The target is a BolA family transcriptional regulator from bacteria; the sequence used may be one domain of it.

Target sequence: MDPEEIKRRIEEAIPDCTASIVDTGGGNHFQATVVSKHFEGKTMVEQHRMVYEALRSSLADETIHAMALQTFTPKDYEKRQ

Starting antibody Fv, with each chain numbered sequentially from its first residue: VH: QVQLVQSGAEVKKPGSSVKVSCKASGYKLSEKSLHWVRQAPGQGLEWIGWILPELGWTEYNEKFKGKATITADESTNTAYMELSSLRSEDTAVYYCARMSDSGGYDYWGQGTLVTVSS VL: DIQMTQSPSTLSASVGDRVTITCRSSQSLTSDDGKSYLEWYQQKPGKAPKLLIYKASTLQSGVPARFSGSGSGTEFTLTISSLQPDDFATYYCFQIWNFPLTFGQGTKVEVK

Modelled complex:
């Protein structure tokens, strides 16, 4: 699966979102960093659930087999820099 | 009245496998993430992994990758965890737990003792 | 991985005592919105853990008001203001800030 398509689906589903996707192997293993202010007040489990929900069809048909996902609010992401 | 009821205790030989069930009632399994936690005798709690039952998506603590397999069956409102290639150090009580939207495991199964001995 | 260290490991106390348990994390658990993703659980022998406190200081429904949580960043405290017979148990802190989710090693509160 094309990383740009993954990025597009995440950014369409989650408001004010920036997603960075890297293919880590075979076109079905990815690393993702997703930043959105709509993660404020949400647990890490809920933030990840929001991302995986955006990718429902690709998870169901195993087009995405593995994903190393990190999620941040913009402020927490800026502090990481 | 949310309830998680696990299958009964198991005694297993090394090299075998076991599948523990966790049946939910009082809510749809698809509504919340479900997690598995273990506790070896006299030891602390250890997070194994989780499932998003609505997606069938699982993630594991790296320590348990290849050991544990988490699944869910929405038609029976039941989650499962299978442990493969059992060793004596896999002897523990295994819990399923539901995570609320606020975070926190607000409901737990009663635990399933898995004993691995020759 | 975020390491969670509790102190003390064992605590002897009497009914009526004020009990304080500390949990330290190897990384901050506090978001910029001021919320800390730290929980406290109580466990009695042969029973599943019971959620006491979530987001460091929010008391779970049905938990007695003598339990309170405080702290931010890397240091957190569970306080039992006046220990009751029902409170002799083992207590665990738990972080849900980042995967893998990790527990502290536990603090056993036992009869003095």
């Amino acid at each position: 699966m094309d990383p740009e398509e993954i990025k597009r689906r995440i950014e369409e589903a989650i408001p004010d979102c920036t997603a960075s996707i890297v293919d880590t192997g075979g076109g079905n293993h990815f690393q993702a960093t997703v930043v959105s202010k709509h993660f404020e007040g949400k647990t890490m489990v809920e933030q990840h659930r929001m991302v995986y929900e955006a990718l429902r069809s690709s998870l169901a048909d195993e087009t995405i087999h593995a994903m190393a996902l990190q999620t941040f609010t913009p402020k927490d992401y800026e502090k990481r820099q | 009245q949310v309830q998680l009821v696990q299958s009964g205790a198991e005694v297993k030989k090394p090299g075998s496998s076991v599948k523990v069930s966790c049946k939910a009632s009082g809510y749809k399994l698809s509504e919340k993430s479900l997690h598995w936690v273990r506790q070896a005798p006299g030891q602390g709690l250890e997070w194994i992994g989780w499932i998003l039952p609505e997606l069938g998506w699982t993630e594991y603590n790296e320590k348990f990758k290849g050991k544990a397999t988490i699944t869910a069956d929405e038609s029976t409102n039941t989650a499962y965890m299978e442990l493969s290639s059992l060793r004596s150090e896999d002897t523990a009580v295994y819990y399923c737990a539901r995570m609320s939207d606020s975070g926190g495991y607000d409901y737990w199964g009663q635990g399933t003792l898995v004993t691995v001995s020759s | 991985d975020i390491q969670m260290t509790q102190s003390p490991s064992t605590l002897s106390a009497s009914v009526g005592d004020r009990v304080t348990i500390t949990c330290r994390s190897s990384q901050s658990l506090t978001s910029d919105d001021g919320k800390s993703y730290l929980e406290w659980y109580q466990q009695k022998p042969g029973k599943a853990p019971k959620l006491l406190i979530y987001k460091a200081s929010t008391l779970q429904s049905g938990v007695p008001a003598r339990f309170s949580g405080s702290g931010s960043g890397t240091e957190f405290t569970l306080t039992i203001s006046s220990l009751q017979p029902d409170d002799f148990a083992t207590y665990y802190c738990f972080q849900i800030w980042n995967f893998p989710l990790t527990f502290g090693q536990g603090t056993k509160v036992e009869v003095k």

The structures are models and the effects on binding are estimates drawn from them; none of it has been tested by experiment.

The first variant carried heavy-chain W57D/E59M and light-chain Y37M/F99L. In CDR-H2, W57 covered target Y52, L59, H65 and A66, and E59 hydrogen-bonded to Y52. In CDR-L1, the Y37 side chain hydrogen-bonded to the backbone of target K42, while CDR-L3 F99 lay against M44, V45 and H48. The binder bearing these four edits is predicted to engage the target far less tightly than the starting design, which stayed the best design so far. The model gave no reliable placement, so new contacts cannot be read. A charged aspartate replacing a broad aromatic may have contributed, but the edits cannot be separated.

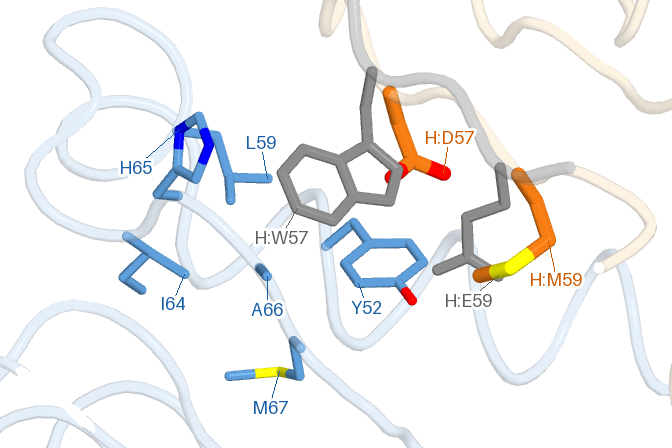
Heavy-chain W57D/E59M laid onto the earlier pose, with the old side chains in gray, the new ones in orange and target residues Y52, L59, H65 and A66 among those in blue. In every panel, a dashed line is a polar contact in that particular model; some don't hold up in repeat predictions, and the text doesn't count them.

Heavy-chain M99S was made alone. M99, in CDR-H3, rested its long, greasy side chain on target V45. Binding to the target under M99S is predicted to be severely impaired, and the edit was dropped. No trustworthy pose came with it. The likely reason is that serine is too short and polar to replace methionine's hydrophobic contact.

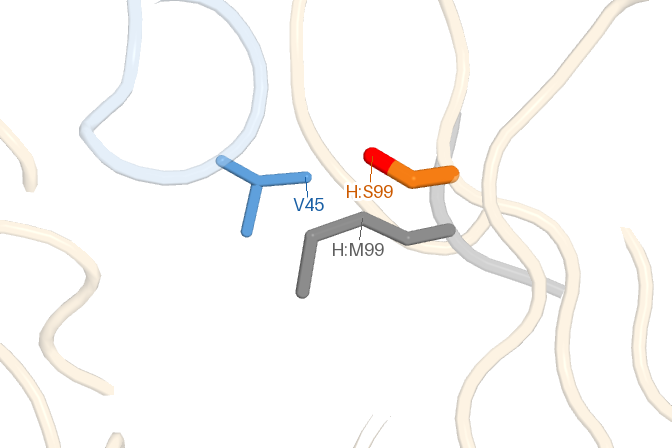
Heavy-chain M99S beside target V45.

The next variant combined heavy-chain D101P/S102E with light-chain Y37L/F99V. In CDR-H3, D101 sat near target E46, a like charge, and S102 only grazed T43 and E46. Y37 and F99 held the contacts described above. If these edits were made, binding would probably be badly compromised, by prediction, so the best design so far was unchanged. The new interface could not be resolved. Leucine cannot make tyrosine's side-chain hydrogen bond to K42, which may be part of the cause.

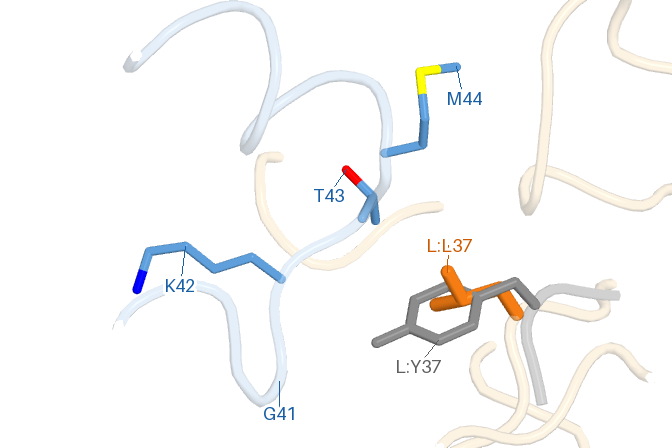
Light-chain Y37L near target G41, K42, T43 and M44.

Heavy-chain L55R/W57P changed two CDR-H2 neighbors. L55 lay against target Y52, E53 and R56, and W57 covered the patch around Y52 and L59. Once these edits are made, the interaction is predicted to be preserved about as in the best design so far, which was kept. R55 only brushed L59 and A60, while P57 still met Y52 and L59. W50 gained contact with Y52 and E59 a hydrogen bond to H48, but the E54 salt bridge with R49 and the S30 backbone hydrogen bond to R49 were lost. Gains and losses may roughly have offset one another.

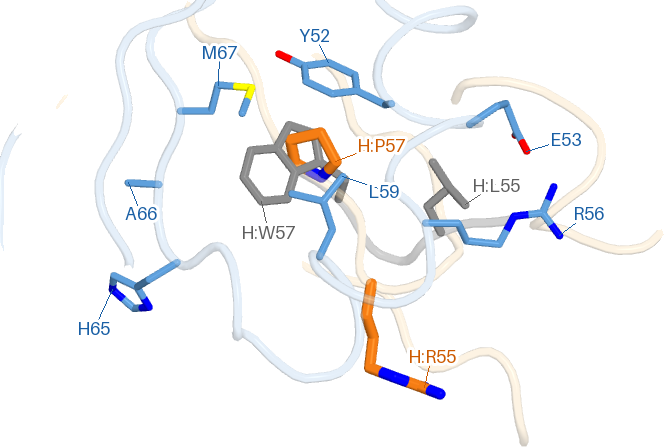
Heavy-chain L55R/W57P over target Y52, E53, R56 and L59.

Heavy-chain E54A came with light-chain I96Y. E54, in CDR-H2, formed a salt bridge with target R49 but also sat close to the like-charged E53; I96, in CDR-L3, rested on T43. The prediction for this binder is that the pair makes it bind the target much worse, and neither edit was kept. The pose was too uncertain to show what replaced the old contacts. Alanine cannot form the salt bridge, though the bulkier Y96 could equally be to blame.

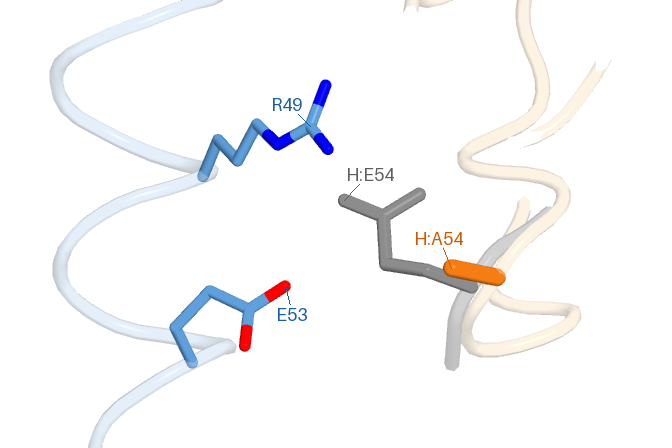
Heavy-chain E54A near target R49 and E53.

Another variant joined heavy-chain L55Y/W57L to light-chain S31H/W97Y. L55 and W57 covered the helix around target Y52, S31 in CDR-L1 hydrogen-bonded to D76, and W97 in CDR-L3 also lay against D76. If these edits are introduced, the predicted verdict for binding is a large impairment; the best design so far stood. With no dependable pose and four changes at once, the contacts do not say which edit did the harm.

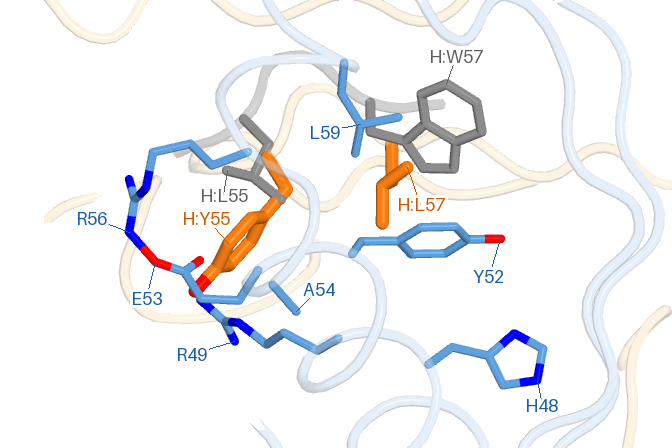
Heavy-chain L55Y/W57L laid onto the earlier pose, near target Y52, E53, R56 and L59.

Heavy-chain D101K reversed a charge in CDR-H3, where D101 sat close to target E46. The binder bearing D101K is predicted to engage the target far less tightly than the best design so far, so D101 remained. This is surprising, since lysine should suit a glutamate better than aspartate does. The pose was unreliable, and the listed contacts do not explain the result.

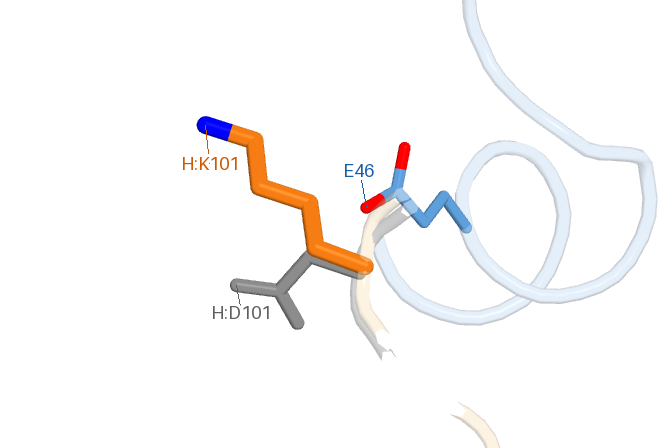
Heavy-chain D101K laid onto the earlier pose, near target E46.

Heavy-chain Y105L was combined with light-chain D32Y/D33N/Y37H. Y105 had no steady target contact. D32 formed a salt bridge with target K79 but lay near the like-charged D76; the D33 side chain hydrogen-bonded to the backbone of G41, and that of Y37 to the backbone of K42. Binding under these edits is predicted to be impaired, plainly though not drastically, and none was carried forward. The new contacts could not be assigned. Disturbing three CDR-L1 positions together may have cost too much polar contact.

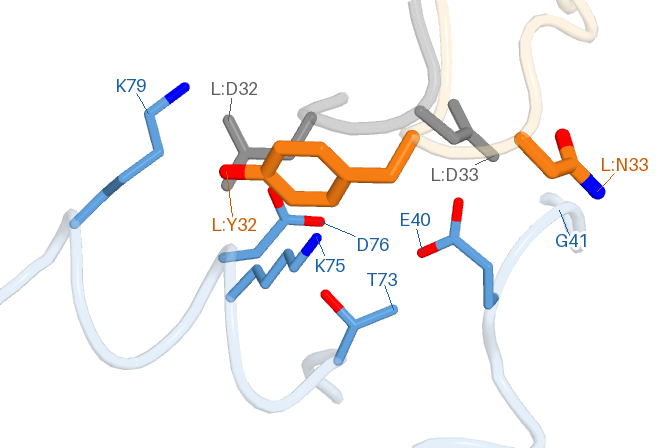
Light-chain D32Y/D33N near target E40, G41, K75, D76 and K79.

Heavy-chain S33Y/E54D/L55K was joined by light-chain W97I. S33, in CDR-H1, merely skimmed target V45 and R49; E54 paired with R49, L55 lay against Y52, E53 and R56, and W97 met D76. If these edits were made, binding would probably be heavily compromised, according to the prediction, and the best design so far was retained. No settled pose emerged. Lysine at 55 would bring positive charge toward R56, one possible cause among several.

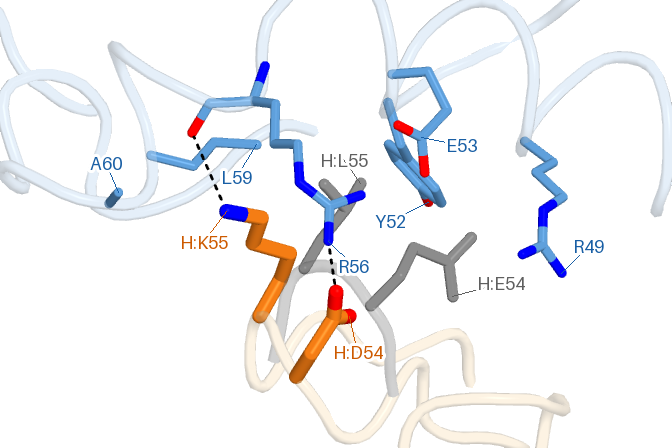
Heavy-chain E54D/L55K near target R49, Y52, E53 and R56.

Heavy-chain E54S was tested alone, replacing the glutamate that paired with target R49 and crowded E53. Once E54S is made, the interaction with the target is predicted to be strengthened, and this variant became the best design so far. S54 hydrogen-bonded to E53, and its backbone did so to R56. Probably, removing the like charge beside E53 outweighed losing the salt bridge.

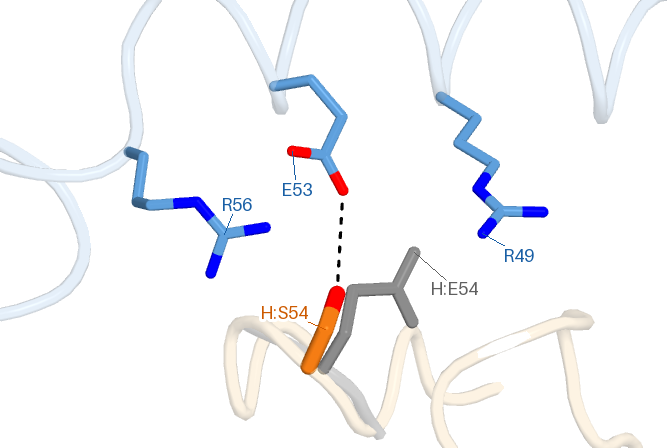
Heavy-chain E54S near target R49, E53 and R56.

Heavy-chain S54D and light-chain D32Y were added to that design. S54 held the hydrogen bonds to target E53 and R56; D32 paired with K79 while sitting near D76. The prediction is that the two edits make the binder bind the target better, and both were carried forward. D54 formed a salt bridge with R56, despite the like charge of E53. Y32 spread over K75, D76 and K79 and kept the backbone hydrogen bond to D76. The new charge pair and the loss of repulsion at D76 are both plausible reasons, but their shares are unknown.

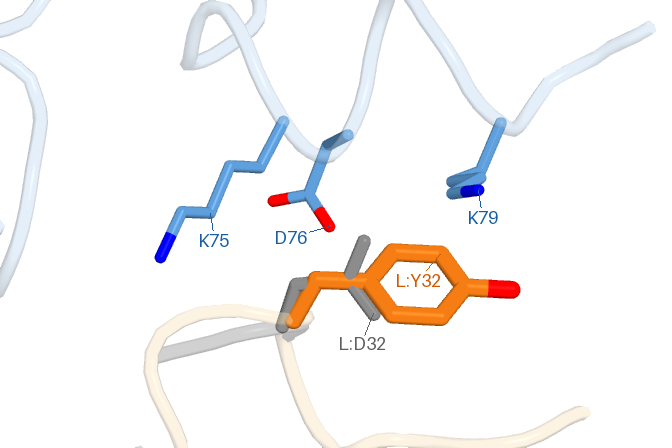
Light-chain D32Y near target K75, D76 and K79.

Heavy-chain D54F came with light-chain L101F. D54 held the salt bridge to target R56, and L101, in CDR-L3, just reached V45. If these edits are introduced, the predicted verdict is a large impairment, so D54 and L101 stayed. F54 lay against R49, E53 and R56, and F101 rested more firmly on V45, yet E59 lost its packing on Y52. Phenylalanine's inability to pair with R56's charge may explain much of this, though L101F was not tested separately.

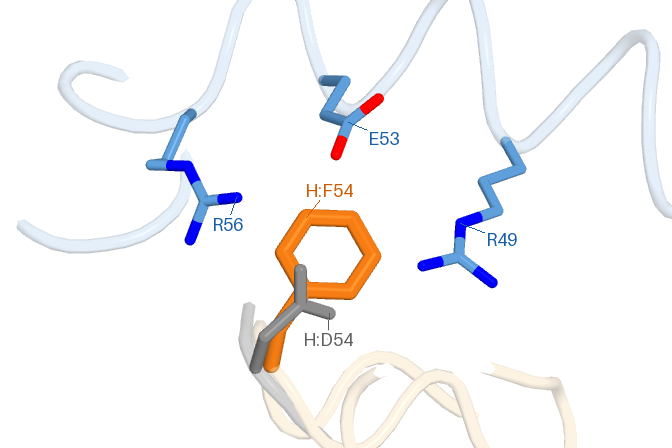
Heavy-chain D54F near target R49, E53 and R56.

Light-chain D33N was made alone. The D33 side chain hydrogen-bonded to the backbone of target G41. The binder bearing D33N is predicted to engage the target far less tightly than the best design so far, and the edit was rejected. N33 only grazed E40 and G41, and hydrogen bonds elsewhere disappeared: heavy-chain E31 to R49, light-chain S31 to D76 and light-chain K55 to G41. Asparagine is similar in size but uncharged, so the aspartate's charge probably matters here.

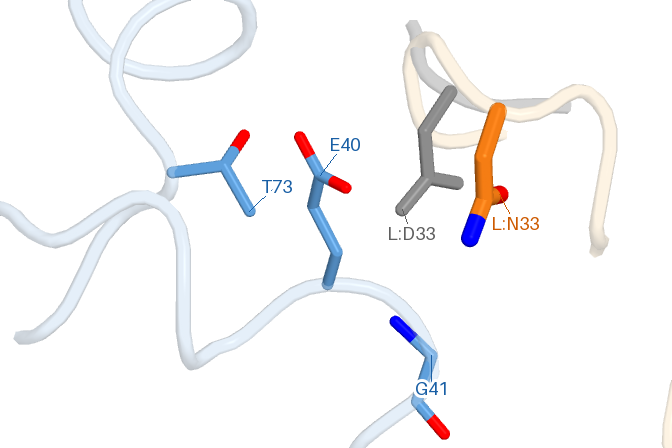
Light-chain D33N near target E40 and G41.

Heavy-chain L55R/D101I was combined with light-chain D33H/Y37N. L55 lay against target Y52 and R56, D101 sat near E46, and D33 and Y37 hydrogen-bonded to the backbones of G41 and K42. Binding under these edits is predicted to be severely impaired, leaving the best design so far in place. The pose could not be trusted. Losing D33's negative charge is a likely contributor, but not a proven one.

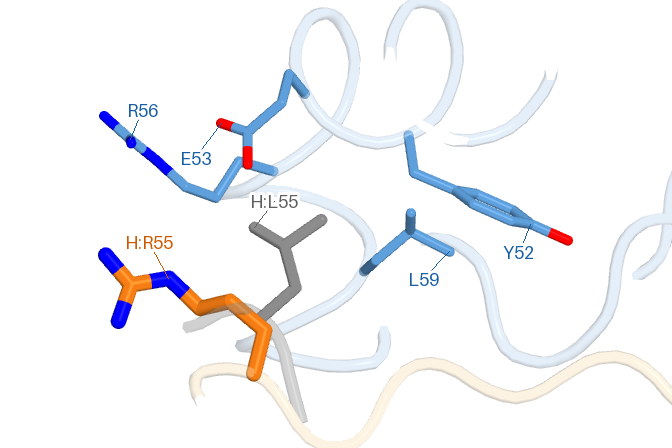
Heavy-chain L55R near target Y52, E53, R56 and L59.

Heavy-chain D101S tested the CDR-H3 aspartate near target E46 by itself. If D101S were made, binding would probably be greatly compromised, by prediction, and D101 was kept. The binder settled in a different pose, with S101 against G41. Removing a like charge near E46 might have been expected to help; the contacts do not reveal why it did not.

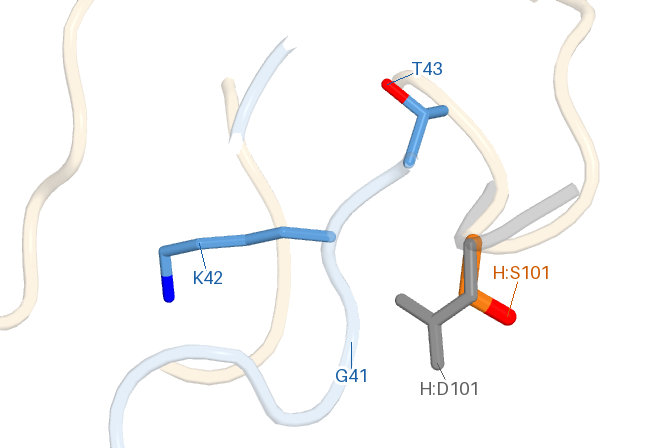
Heavy-chain D101S in the new pose, with the old binder overlaid, near target G41, K42 and T43.

Heavy-chain D54I/D101N was paired with light-chain Y37A/W97F. D54 formed the salt bridge to target R56, D101 sat near E46, Y37 covered G41, K42 and T43, and W97 skimmed M44 and D76. Once these edits are made, the interaction is predicted to be strongly undermined, and all four were discarded. No firm pose resulted. Isoleucine cannot pair with R56, and alanine loses most of tyrosine's surface; either may have contributed.

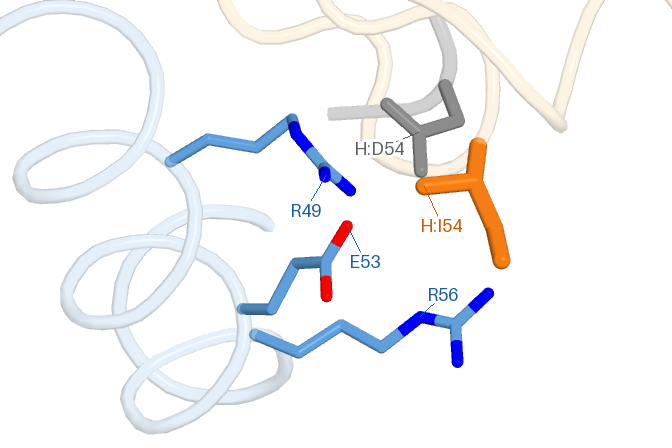
Heavy-chain D54I near target R49, E53 and R56.

Heavy-chain S33T/L52D/W57V was joined by light-chain F99L. S33 only skimmed target V45 and R49, L52 lay against R49 and Y52, W57 covered a patch from Y52 to M67, and F99 met M44, V45 and H48. The prediction is that these edits make the binder bind the target better, and the variant became the best design so far. T33 now rested on V45 and R49, D52 formed a salt bridge with R49, V57 kept Y52 and L59, and L99 kept M44. W50 shifted toward R49 and Y52. The new charge pair is a likely contributor, but the four edits were not separated.

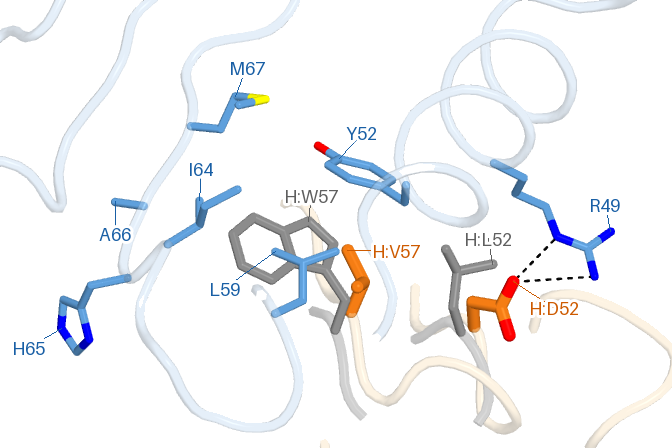
Heavy-chain L52D/W57V near target R49, Y52, L59, H65 and A66.

Light-chain Y32D/D33N/T58N/N98A altered that design. Y32 lay against target K75 and K79, D33 hydrogen-bonded to the G41 backbone, N98 rested on M44, and CDR-L2 T58 had no steady contact. If these edits are introduced, the predicted verdict is impairment, plain rather than severe, so none was adopted. D32 sat near like-charged D76, N33 and A98 only grazed their partners, and S31 lost its hydrogen bond to D76. Restored repulsion at D76 and the lost charge at 33 are likely causes.

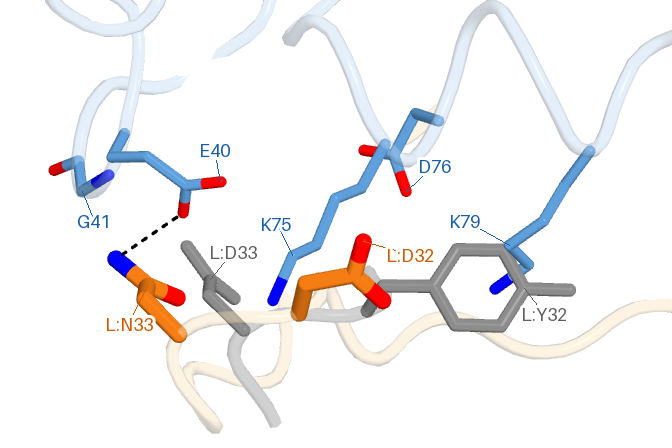
Light-chain Y32D/D33N near target E40, G41, K75, D76 and K79.

The overall best was therefore the variant that introduced heavy-chain S33T/L52D/W57V and light-chain F99L, on top of heavy-chain E54D and light-chain D32Y. It is predicted to bind far better than the starting design.

Best design: VH: QVQLVQSGAEVKKPGSSVKVSCKASGYKLSEKTLHWVRQAPGQGLEWIGWIDPDLGVTEYNEKFKGKATITADESTNTAYMELSSLRSEDTAVYYCARMSDSGGYDYWGQGTLVTVSS VL: DIQMTQSPSTLSASVGDRVTITCRSSQSLTSYDGKSYLEWYQQKPGKAPKLLIYKASTLQSGVPARFSGSGSGTEFTLTISSLQPDDFATYYCFQIWNLPLTFGQGTKVEVK

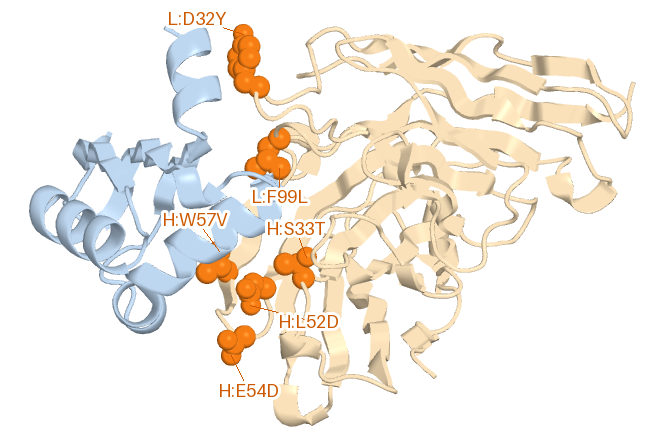
The whole complex, with the target in pale blue, the binder in pale orange and the side chains that differ from the start as orange spheres.

The predictions favor a binder that answers the target's arginines with acids. Heavy-chain D52 pairs with R49 and D54 with R56. Position 54 also accepted serine, whereas alanine, phenylalanine and isoleucine all appeared in losing variants, each with other edits. Aspartate lost there once too, in a crowded combination, so its surroundings matter.

Around these pairs, the target wants modest hydrophobic contact. Heavy-chain M99 should stay, since serine alone was costly. At 57, valine or proline can serve in the right company, so tryptophan's bulk is not essential; L55 is the safer choice beside Y52 and R56, as its replacements never produced a gain. Light-chain L99 can meet M44 in place of phenylalanine.

On the light chain, D33 is the clearest requirement: asparagine alone was predicted to be very harmful. Y37 should probably stay, though its replacements were always tested in groups. At 32, tyrosine suits the K75, D76 and K79 surface and avoids placing an acid near D76, but it both won and lost in combinations.

Heavy-chain D101 should be left alone. Lysine and serine each failed by themselves, even though its closeness to E46 looks unfavorable, and the contacts offer no explanation. Above all, the predictions advise against uncharged replacements at light-chain 33, greasy ones at heavy-chain 54, and changing several contact residues at once when the aim is to learn which one matters.